Researcher: How does a nanobody grip a surface where acidic side chains surround a hydrophobic patch between a strand and a helix? Charged groups need partners or water, while nonpolar ones favor burial. The target here is a type II toxin-antitoxin system RelE/ParE family toxin from the Terrabacteria group.

The target sequence is: MPNFCVEFYETPQGTFPAEEFIDEQDSKMQAKLYRLIELLEIKGSELREPYSKALRDGIFELRAQQGGDRARVLYFFVVGRRVILTNGFIKKTPKTPLSEIETARRARDAFMQNEVK

The starting nanobody is: QVQLQESGGGTVQPGGSLKLSCSAAPEIVSRIRNMGWFRQAPGQEREFVAGIFFKNDLTYYADSVKGRFTISRDNAMNAVYLQMNSVKAEDTAVYYCAASRGVRVLTRLEDVNYWGQGTQVTVSS

Predicted structure:
């Protein structure tokens, strides 16, 4: 099976929100998140619960837990077996907040405009 | 416009040593997460040699060069180096610096986002 290439989304300001989120976590959570990214590279669209969940509008979430914290990193697929990680957060509610999903959708829209000129 | 610049190629005798260098242009440095080296011998496909993951300086190698080649990085210079020791005739190739925006190891040609122009290494007795 061909592997996927996983990348961090870069904002128009030159920042990388998903990477920054991961960097803010403790070492155990970072290790879990990078292990999930490895699984995403291998499995791509076949990655399923408990590691990933489809949300809406083509946005997906990687799911990690360390201690009492439930970390989420949102992502979308791009043609050519590419995956773009958009943003991350600690989940405090049963459902992923709509504001985080909308952030990922805006990142996808901006990313797609830069891919096509 | 050259986004990766190699240097250090040349002729070396079997068993000898050679050090290759590669620097990344300032405009791509913030996007790169992996750098490494691929090589291509005449009549063969370009193959992975060595790579380094920027987050934690994890190094990784093709089996054919393990124990003989060492990849390293200079964060201040945005450069990577390939120290080639105990070289063999089979190491003769054009060596290409490669860089990727991917968050994981760089071992496949299709994952390379930036290529250098290549530098010739010739091992001759």
């Amino acid at each position: 099976m061909p592997n996927f290439c996983v990348e961090f989304y870069e904002t128009p300001q030159g920042t990388f929100p998903a990477e920054e989120f991961i960097d803010e976590q403790d070492s155990k959570m970072q290790a879990k998140l990078y292990r999930l990214i490895e699984l995403l590279e291998i499995k791509g669209s076949e990655l399923r619960e408990p590691y990933s969940k489809a949300l809406r509008d083509g946005i997906f979430e990687l799911r990690a837990q360390q201690g009492g914290d439930r970390a989420r990193v949102l992502y979308f697929f791009v043609v050519g077996r590419r995956v773009i990680l958009t943003n991350g957060f600690i989940k405090k509610t049963p459902k992923t907040p709509l504001s985080e999903i909308e952030t990922a959708r805006r990142a996808r829209d901006a990313f797609m405009q830069n891919e096509v000129k | 416009q050259v986004q990766l610049q190699e240097s250090g190629g040349g002729t070396v005798q079997p068993g000898g040593s050679l050090k290759l260098s590669c620097s990344a242009a300032p405009e791509i440095v913030s996007r790169i997460r992996n750098m490494g080296w691929f090589r291509q011998a005449p009549g063969q496909e370009r193959e992975f040699v060595a790579g380094i993951f920027f987050k934690n300086d994890l190094t990784y190698y093709a089996d054919s060069v393990k124990g003989r080649f060492t990849i390293s990085r200079d964060n201040a210079m945005n450069a990577v180096y390939l120290q080639m020791n105990s070289v063999k005739a089979e190491d003769t190739a054009v060596y290409y610096c490669a860089a990727s925006r991917g968050v994981r190891v760089l071992t496949r040609l299709e994952d390379v986002n930036y290529w250098g122009q290549g530098t010739q290494v010739t091992v001759s007795s």

Modeller: All the structures and binding effects here come from computed models of the complex, not from measurement. Numbering is sequential along each chain, with no antibody scheme.

Initially, binder R31 and R33 in CDR1 form salt bridges with target E10 and E19, respectively, and K55 in CDR2 pairs with target D23. In CDR3, R101 pairs with target E7, V103 lies along the same target strand, and R104 reaches a target helix.

Researcher: What does the binder replacement S30T do in CDR1?

Modeller: Predicted affinity is essentially unchanged. Serine grazes target E10 and F16, and threonine grazes only F16, so the added methyl finds little to hold. The starting design remains the incumbent, the best so far and the basis for the next trial.

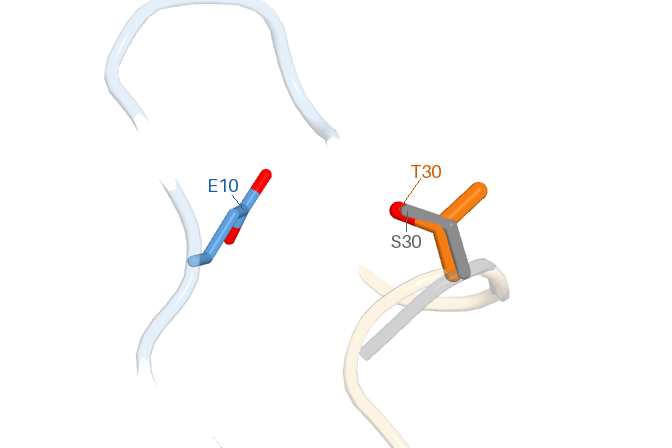
Binder S30T near target E10, with the old side chain gray, the new one orange and the target residue blue. Only one of the repeated predictions is pictured each time, with dashes for its possible hydrogen bonds; the text follows the consensus of the predictions, so the two can differ.

Researcher: And R33V, in the same loop?

Modeller: It is predicted to weaken binding greatly and is dropped. A short, neutral valine cannot reproduce arginine's salt bridge to target E19. That loss is a plausible cause, although the variant cannot be placed reliably enough to describe its contacts.

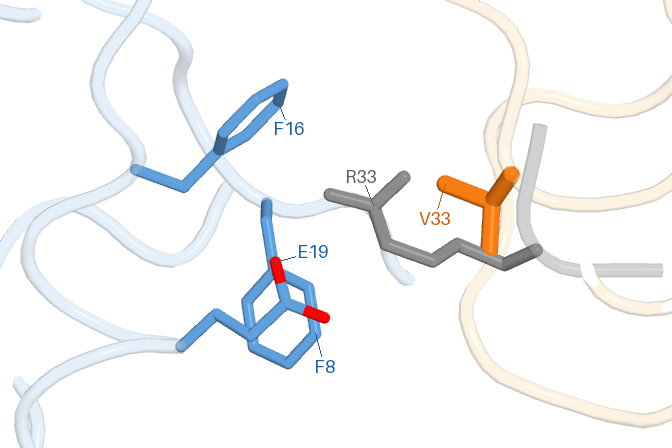
Binder R33V with target F8, F16 and E19.

Researcher: How does R104M fare in CDR3?

Modeller: It comes out ahead in the prediction and becomes the incumbent. Arginine forms salt bridges with target E38 and E41. Methionine gives these up, but still rests against both residues and adds target I37. This part of the helix seems to suit a flexible neutral chain, perhaps because stripping water from arginine costs more than its bridges repay.

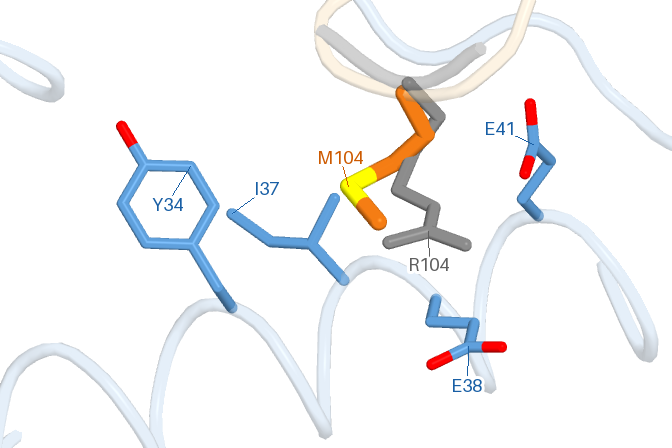
Binder R104M with target Y34, I37, E38 and E41.

Researcher: With M104 in place, what about R31K?

Modeller: The prediction is about level, so R31 stays. Lysine loses arginine's packing against target E10 but preserves the salt bridge, suggesting that the polar link matters more than the packing.

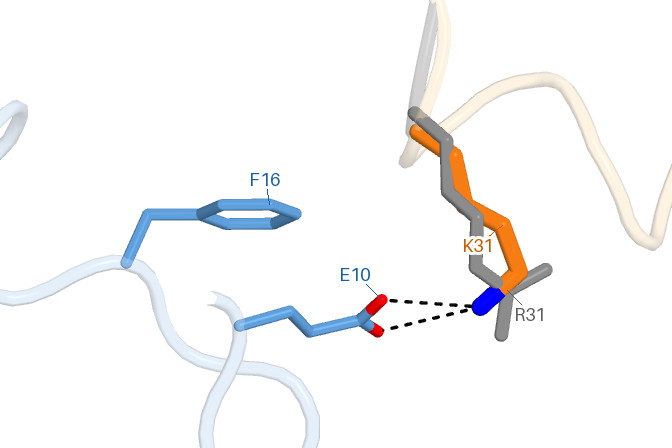
Binder R31K with target E10 and F16.

Researcher: What happens with R101G in CDR3?

Modeller: Predicted affinity is lower, and R101 is retained. Arginine lies against target E7 and pairs with its charge, whereas glycine only brushes target V6 and E7. The pairing appears worthwhile despite the like charge of nearby target R82. Glycine may also loosen the loop.

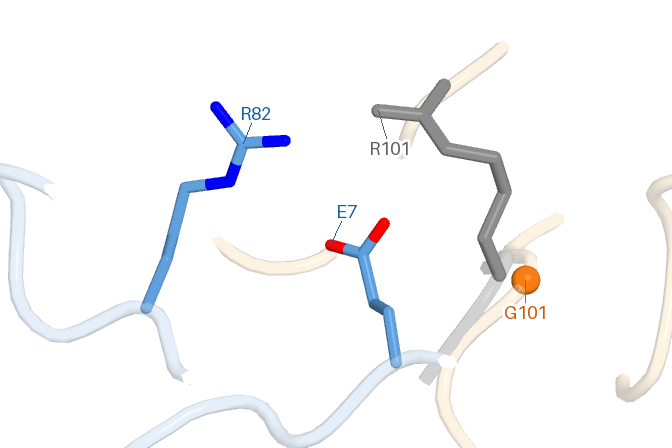
Binder R101G with target E7 and R82.

Researcher: And R101Q?

Modeller: It also falls behind the incumbent in the prediction. Glutamine keeps the packing against target E7, but offers a hydrogen bond in place of the salt bridge. Contact alone seems insufficient, which points to a role for positive charge.

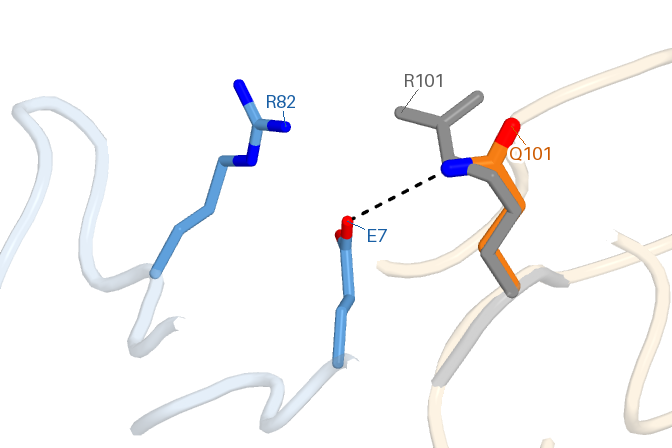
Binder R101Q with target E7 and R82.

Researcher: Back in CDR1, what does R31S do?

Modeller: It is predicted to weaken binding and is set aside. Serine only skims target E10 and F16, and the salt bridge to E10 disappears. Unlike lysine, it is probably too short to engage that carboxylate.

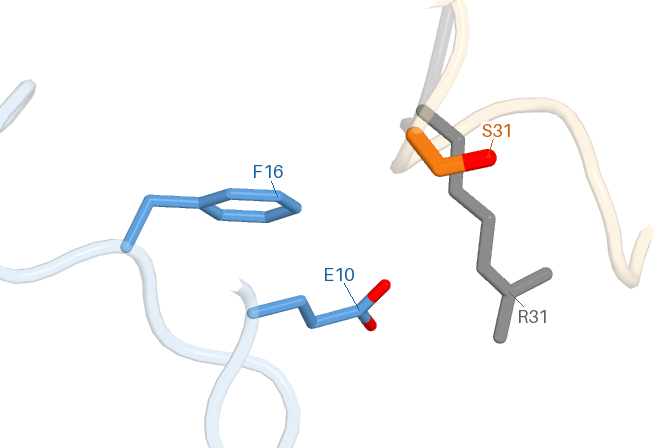
Binder R31S with target E10 and F16.

Researcher: What about V103L in CDR3?

Modeller: This replacement is predicted to strengthen binding and joins M104 in the incumbent. The main-chain hydrogen bond with target V6 persists, as does packing against target V6 and F8. Leucine trades contact with target E7 for I37, spanning from strand to helix. That extra nonpolar contact may explain the gain, which comes even though binder K55 loses its bridge to target D23.

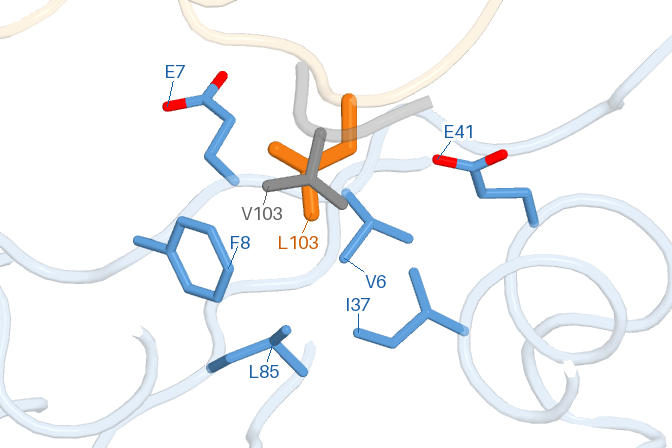
Binder V103L with target V6, E7, F8, I37, E41 and L85.

Researcher: How does the CDR3 pair M104T/R108Q compare?

Modeller: Predicted binding hardly moves, and the incumbent stands. Threonine gives up methionine's packing against target E38 and E41 but keeps the backbone hydrogen bond to E41. It adds contact with target P2 and hydrogen bonds to target E41 and the F4 backbone. Binder residue 108 only grazes the target's N-terminus either way. The polar bonds may offset the lost packing, though neither replacement is tested alone.

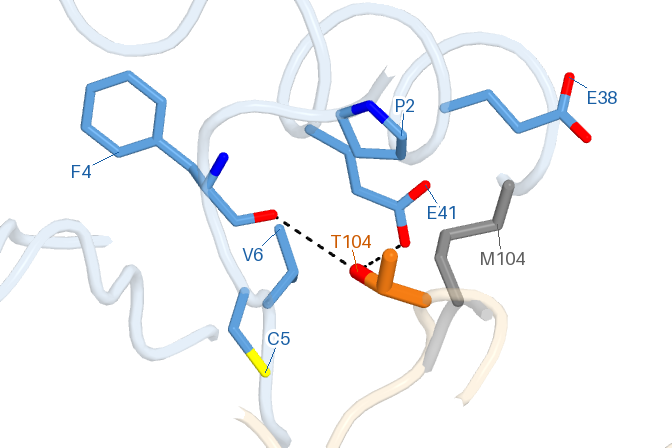
Binder M104T with target P2, F4, C5, V6, E38 and E41.

Researcher: What does S30R do?

Modeller: It roughly ties in the prediction, so S30 stays. Where serine scarcely meets target F16, arginine rests against it and forms a salt bridge with target E10. The contacts do not explain why this brings no gain.

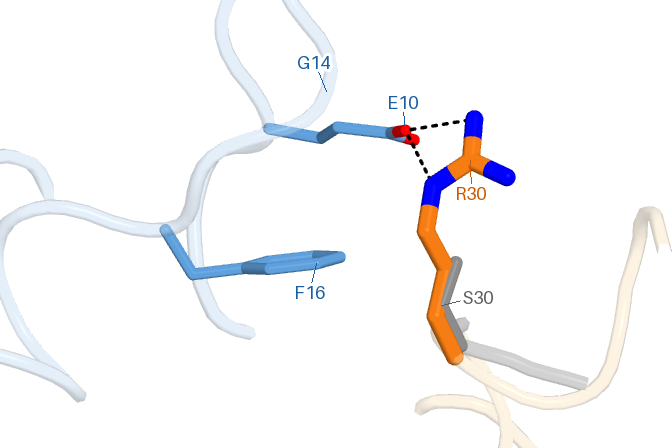
Binder S30R with target E10, G14 and F16.

Researcher: And S30R/R101K together?

Modeller: Predicted affinity is again about the same, and neither is adopted. Binder R30 makes the same new contacts, while K101 lies against target E7 without arginine's salt bridge or its close approach to target R82. Lysine's charge may still suit this acidic neighborhood, but R30 could also be masking a loss.

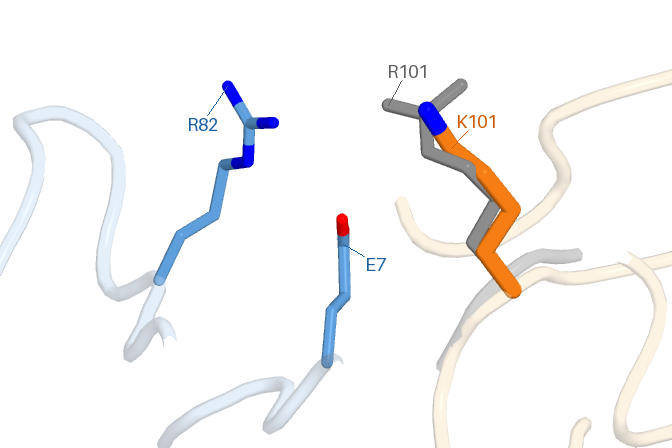
Binder R101K with target E7 and R82.

Researcher: What comes of R31Y/L103I?

Modeller: The pair comes out far behind in the prediction and is discarded. Tyrosine touches target E10 but loses the salt bridge. Isoleucine keeps leucine's contacts and adds target E7, Y34 and L85, while binder K55 regains its bridge to target D23. Given R31S, the missing polar link to E10 is the likelier culprit, but this trial cannot separate the two replacements.

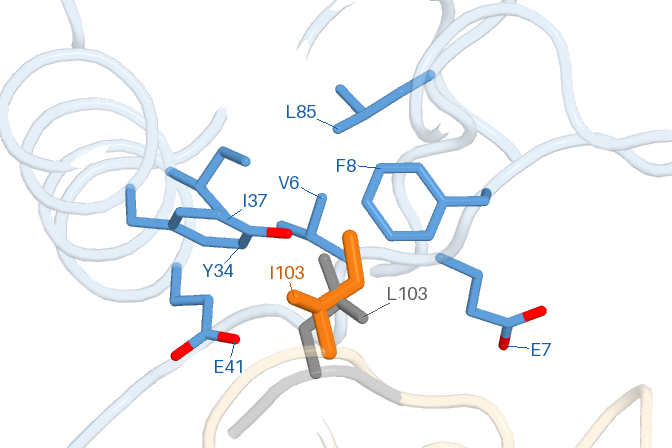
Binder L103I with target V6, E7, F8, Y34, I37, E41 and L85.

Researcher: What about F54W/L103I?

Modeller: Predicted affinity is higher, and both enter the incumbent. Isoleucine retains the backbone bond to target V6 and extends leucine's packing to target E7 and Y34. Its branched shape generally suits strand conformations. Binder residue 54, in CDR2, has no consistent target contact before or after.

Elsewhere, binder R33 gains contact with target F8, K55 leaves target Y34 to pack and pair with target E19, and M104 loses its backbone bond to target E41. Isoleucine's broader fit is a plausible explanation, but tryptophan could contribute indirectly.

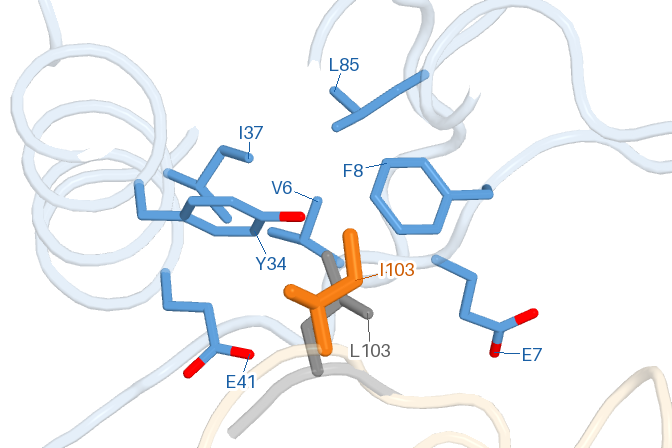
Binder L103I among target V6, E7, F8, Y34, I37, E41 and L85.

Researcher: How does S30L/M104R fare?

Modeller: It is predicted to weaken binding sharply, so the incumbent holds. Leucine, like serine, makes only glancing contact. Arginine forms a bridge to target E38 and still touches E41, but loses methionine's packing against target I37 and E38. Binder R33 and K55 also lose their packing against target F8 and E19, respectively. This agrees with the earlier preference for methionine, although S30L may share the blame.

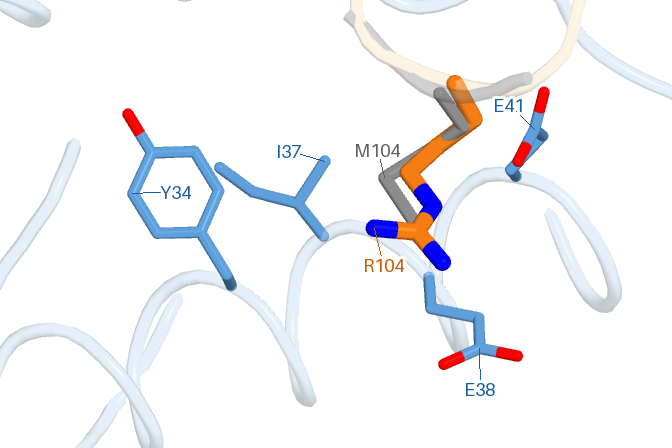
Binder M104R with target Y34, I37, E38 and E41.

Researcher: And V105E/L109A in CDR3?

Modeller: That pair comes out ahead in the prediction and is carried forward. Neither position has a lasting target contact before or after, so the contacts do not explain the gain. An effect on loop shape is possible, but neither replacement can be credited alone.

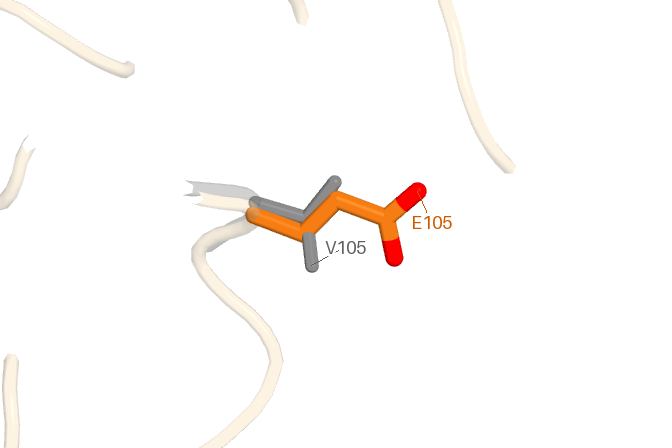
Binder V105E, with no target residue close enough to be drawn.

Researcher: What does R31H do?

Modeller: Predicted binding is about equal, and R31 remains. Histidine replaces the packing and salt bridge at target E10 with a hydrogen bond. Taken with lysine, serine and tyrosine, this suggests that the position needs a polar bond to E10, with or without a full charge.

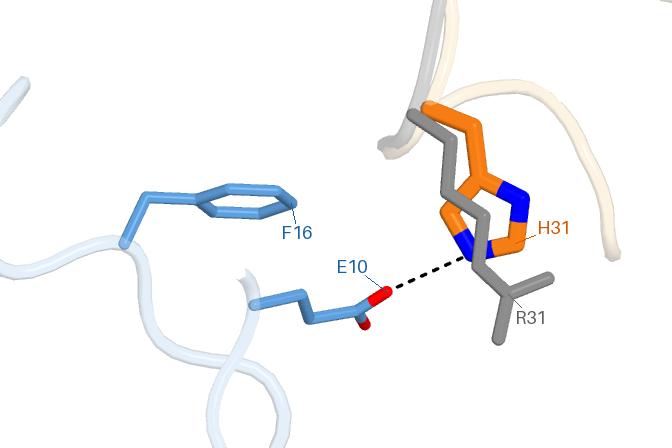
Binder R31H with target E10 and F16.

Researcher: And D111Y in CDR3?

Modeller: It makes no appreciable difference to predicted affinity and is not kept. Tyrosine preserves aspartate's contact with target C5, adds target F4 and hydrogen-bonds to the target N3 backbone. Meanwhile, binder K55 loses its packing against target E19, which may offset those additions.

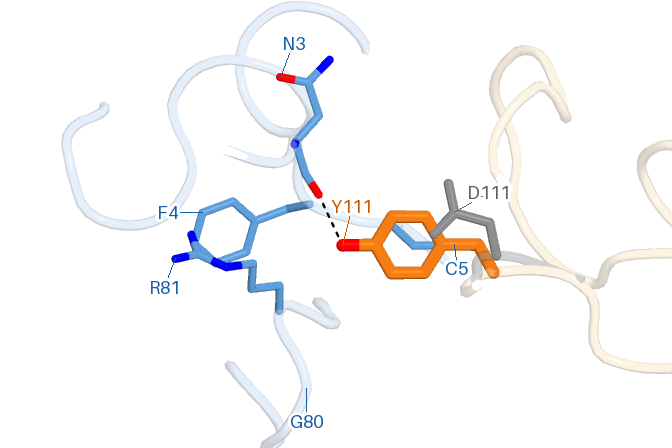
Binder D111Y with target N3, F4, C5, G80 and R81.

Researcher: Which design leads overall?

Modeller: The one carrying F54W/V103I/R104M/V105E/L109A. It comes out far ahead of the start in the prediction, and its interface is modelled with confidence.

Its sequence is: QVQLQESGGGTVQPGGSLKLSCSAAPEIVSRIRNMGWFRQAPGQEREFVAGIFWKNDLTYYADSVKGRFTISRDNAMNAVYLQMNSVKAEDTAVYYCAASRGIMELTRAEDVNYWGQGTQVTVSS

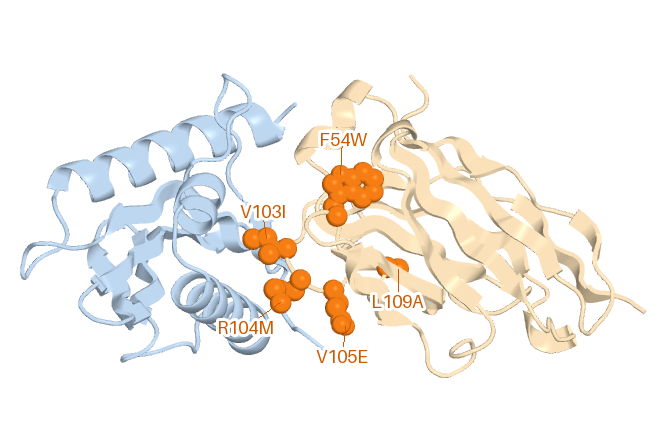
The whole final complex, with the target pale blue, the binder pale orange and side chains that differ from the start shown as orange spheres.

Researcher: So what does this target want from a binder?

Modeller: The predictions favor a hydrophobic center with polar anchors around it. Binder position 103 pairs its backbone with target V6 and suits leucine or isoleucine, which reach from target F8 to I37. At binder 104, neutral methionine is favored over arginine despite the neighboring glutamates, and threonine holds level in a paired trial.

Around that center, they favor a positive side chain at 101 facing target E7, arginine at 33 facing target E19, and a residue at 31 able to bond with target E10. Binder K55 adds bridges to target E19 and D23, though it is never varied.

They argue against serine and probably tyrosine at 31, valine at 33, glycine or glutamine at 101, and arginine at 104. Extra contacts at 30 and 111 bring no predicted gain, whereas CDR3 positions away from the contact surface, such as 105 and 109 together, can still matter.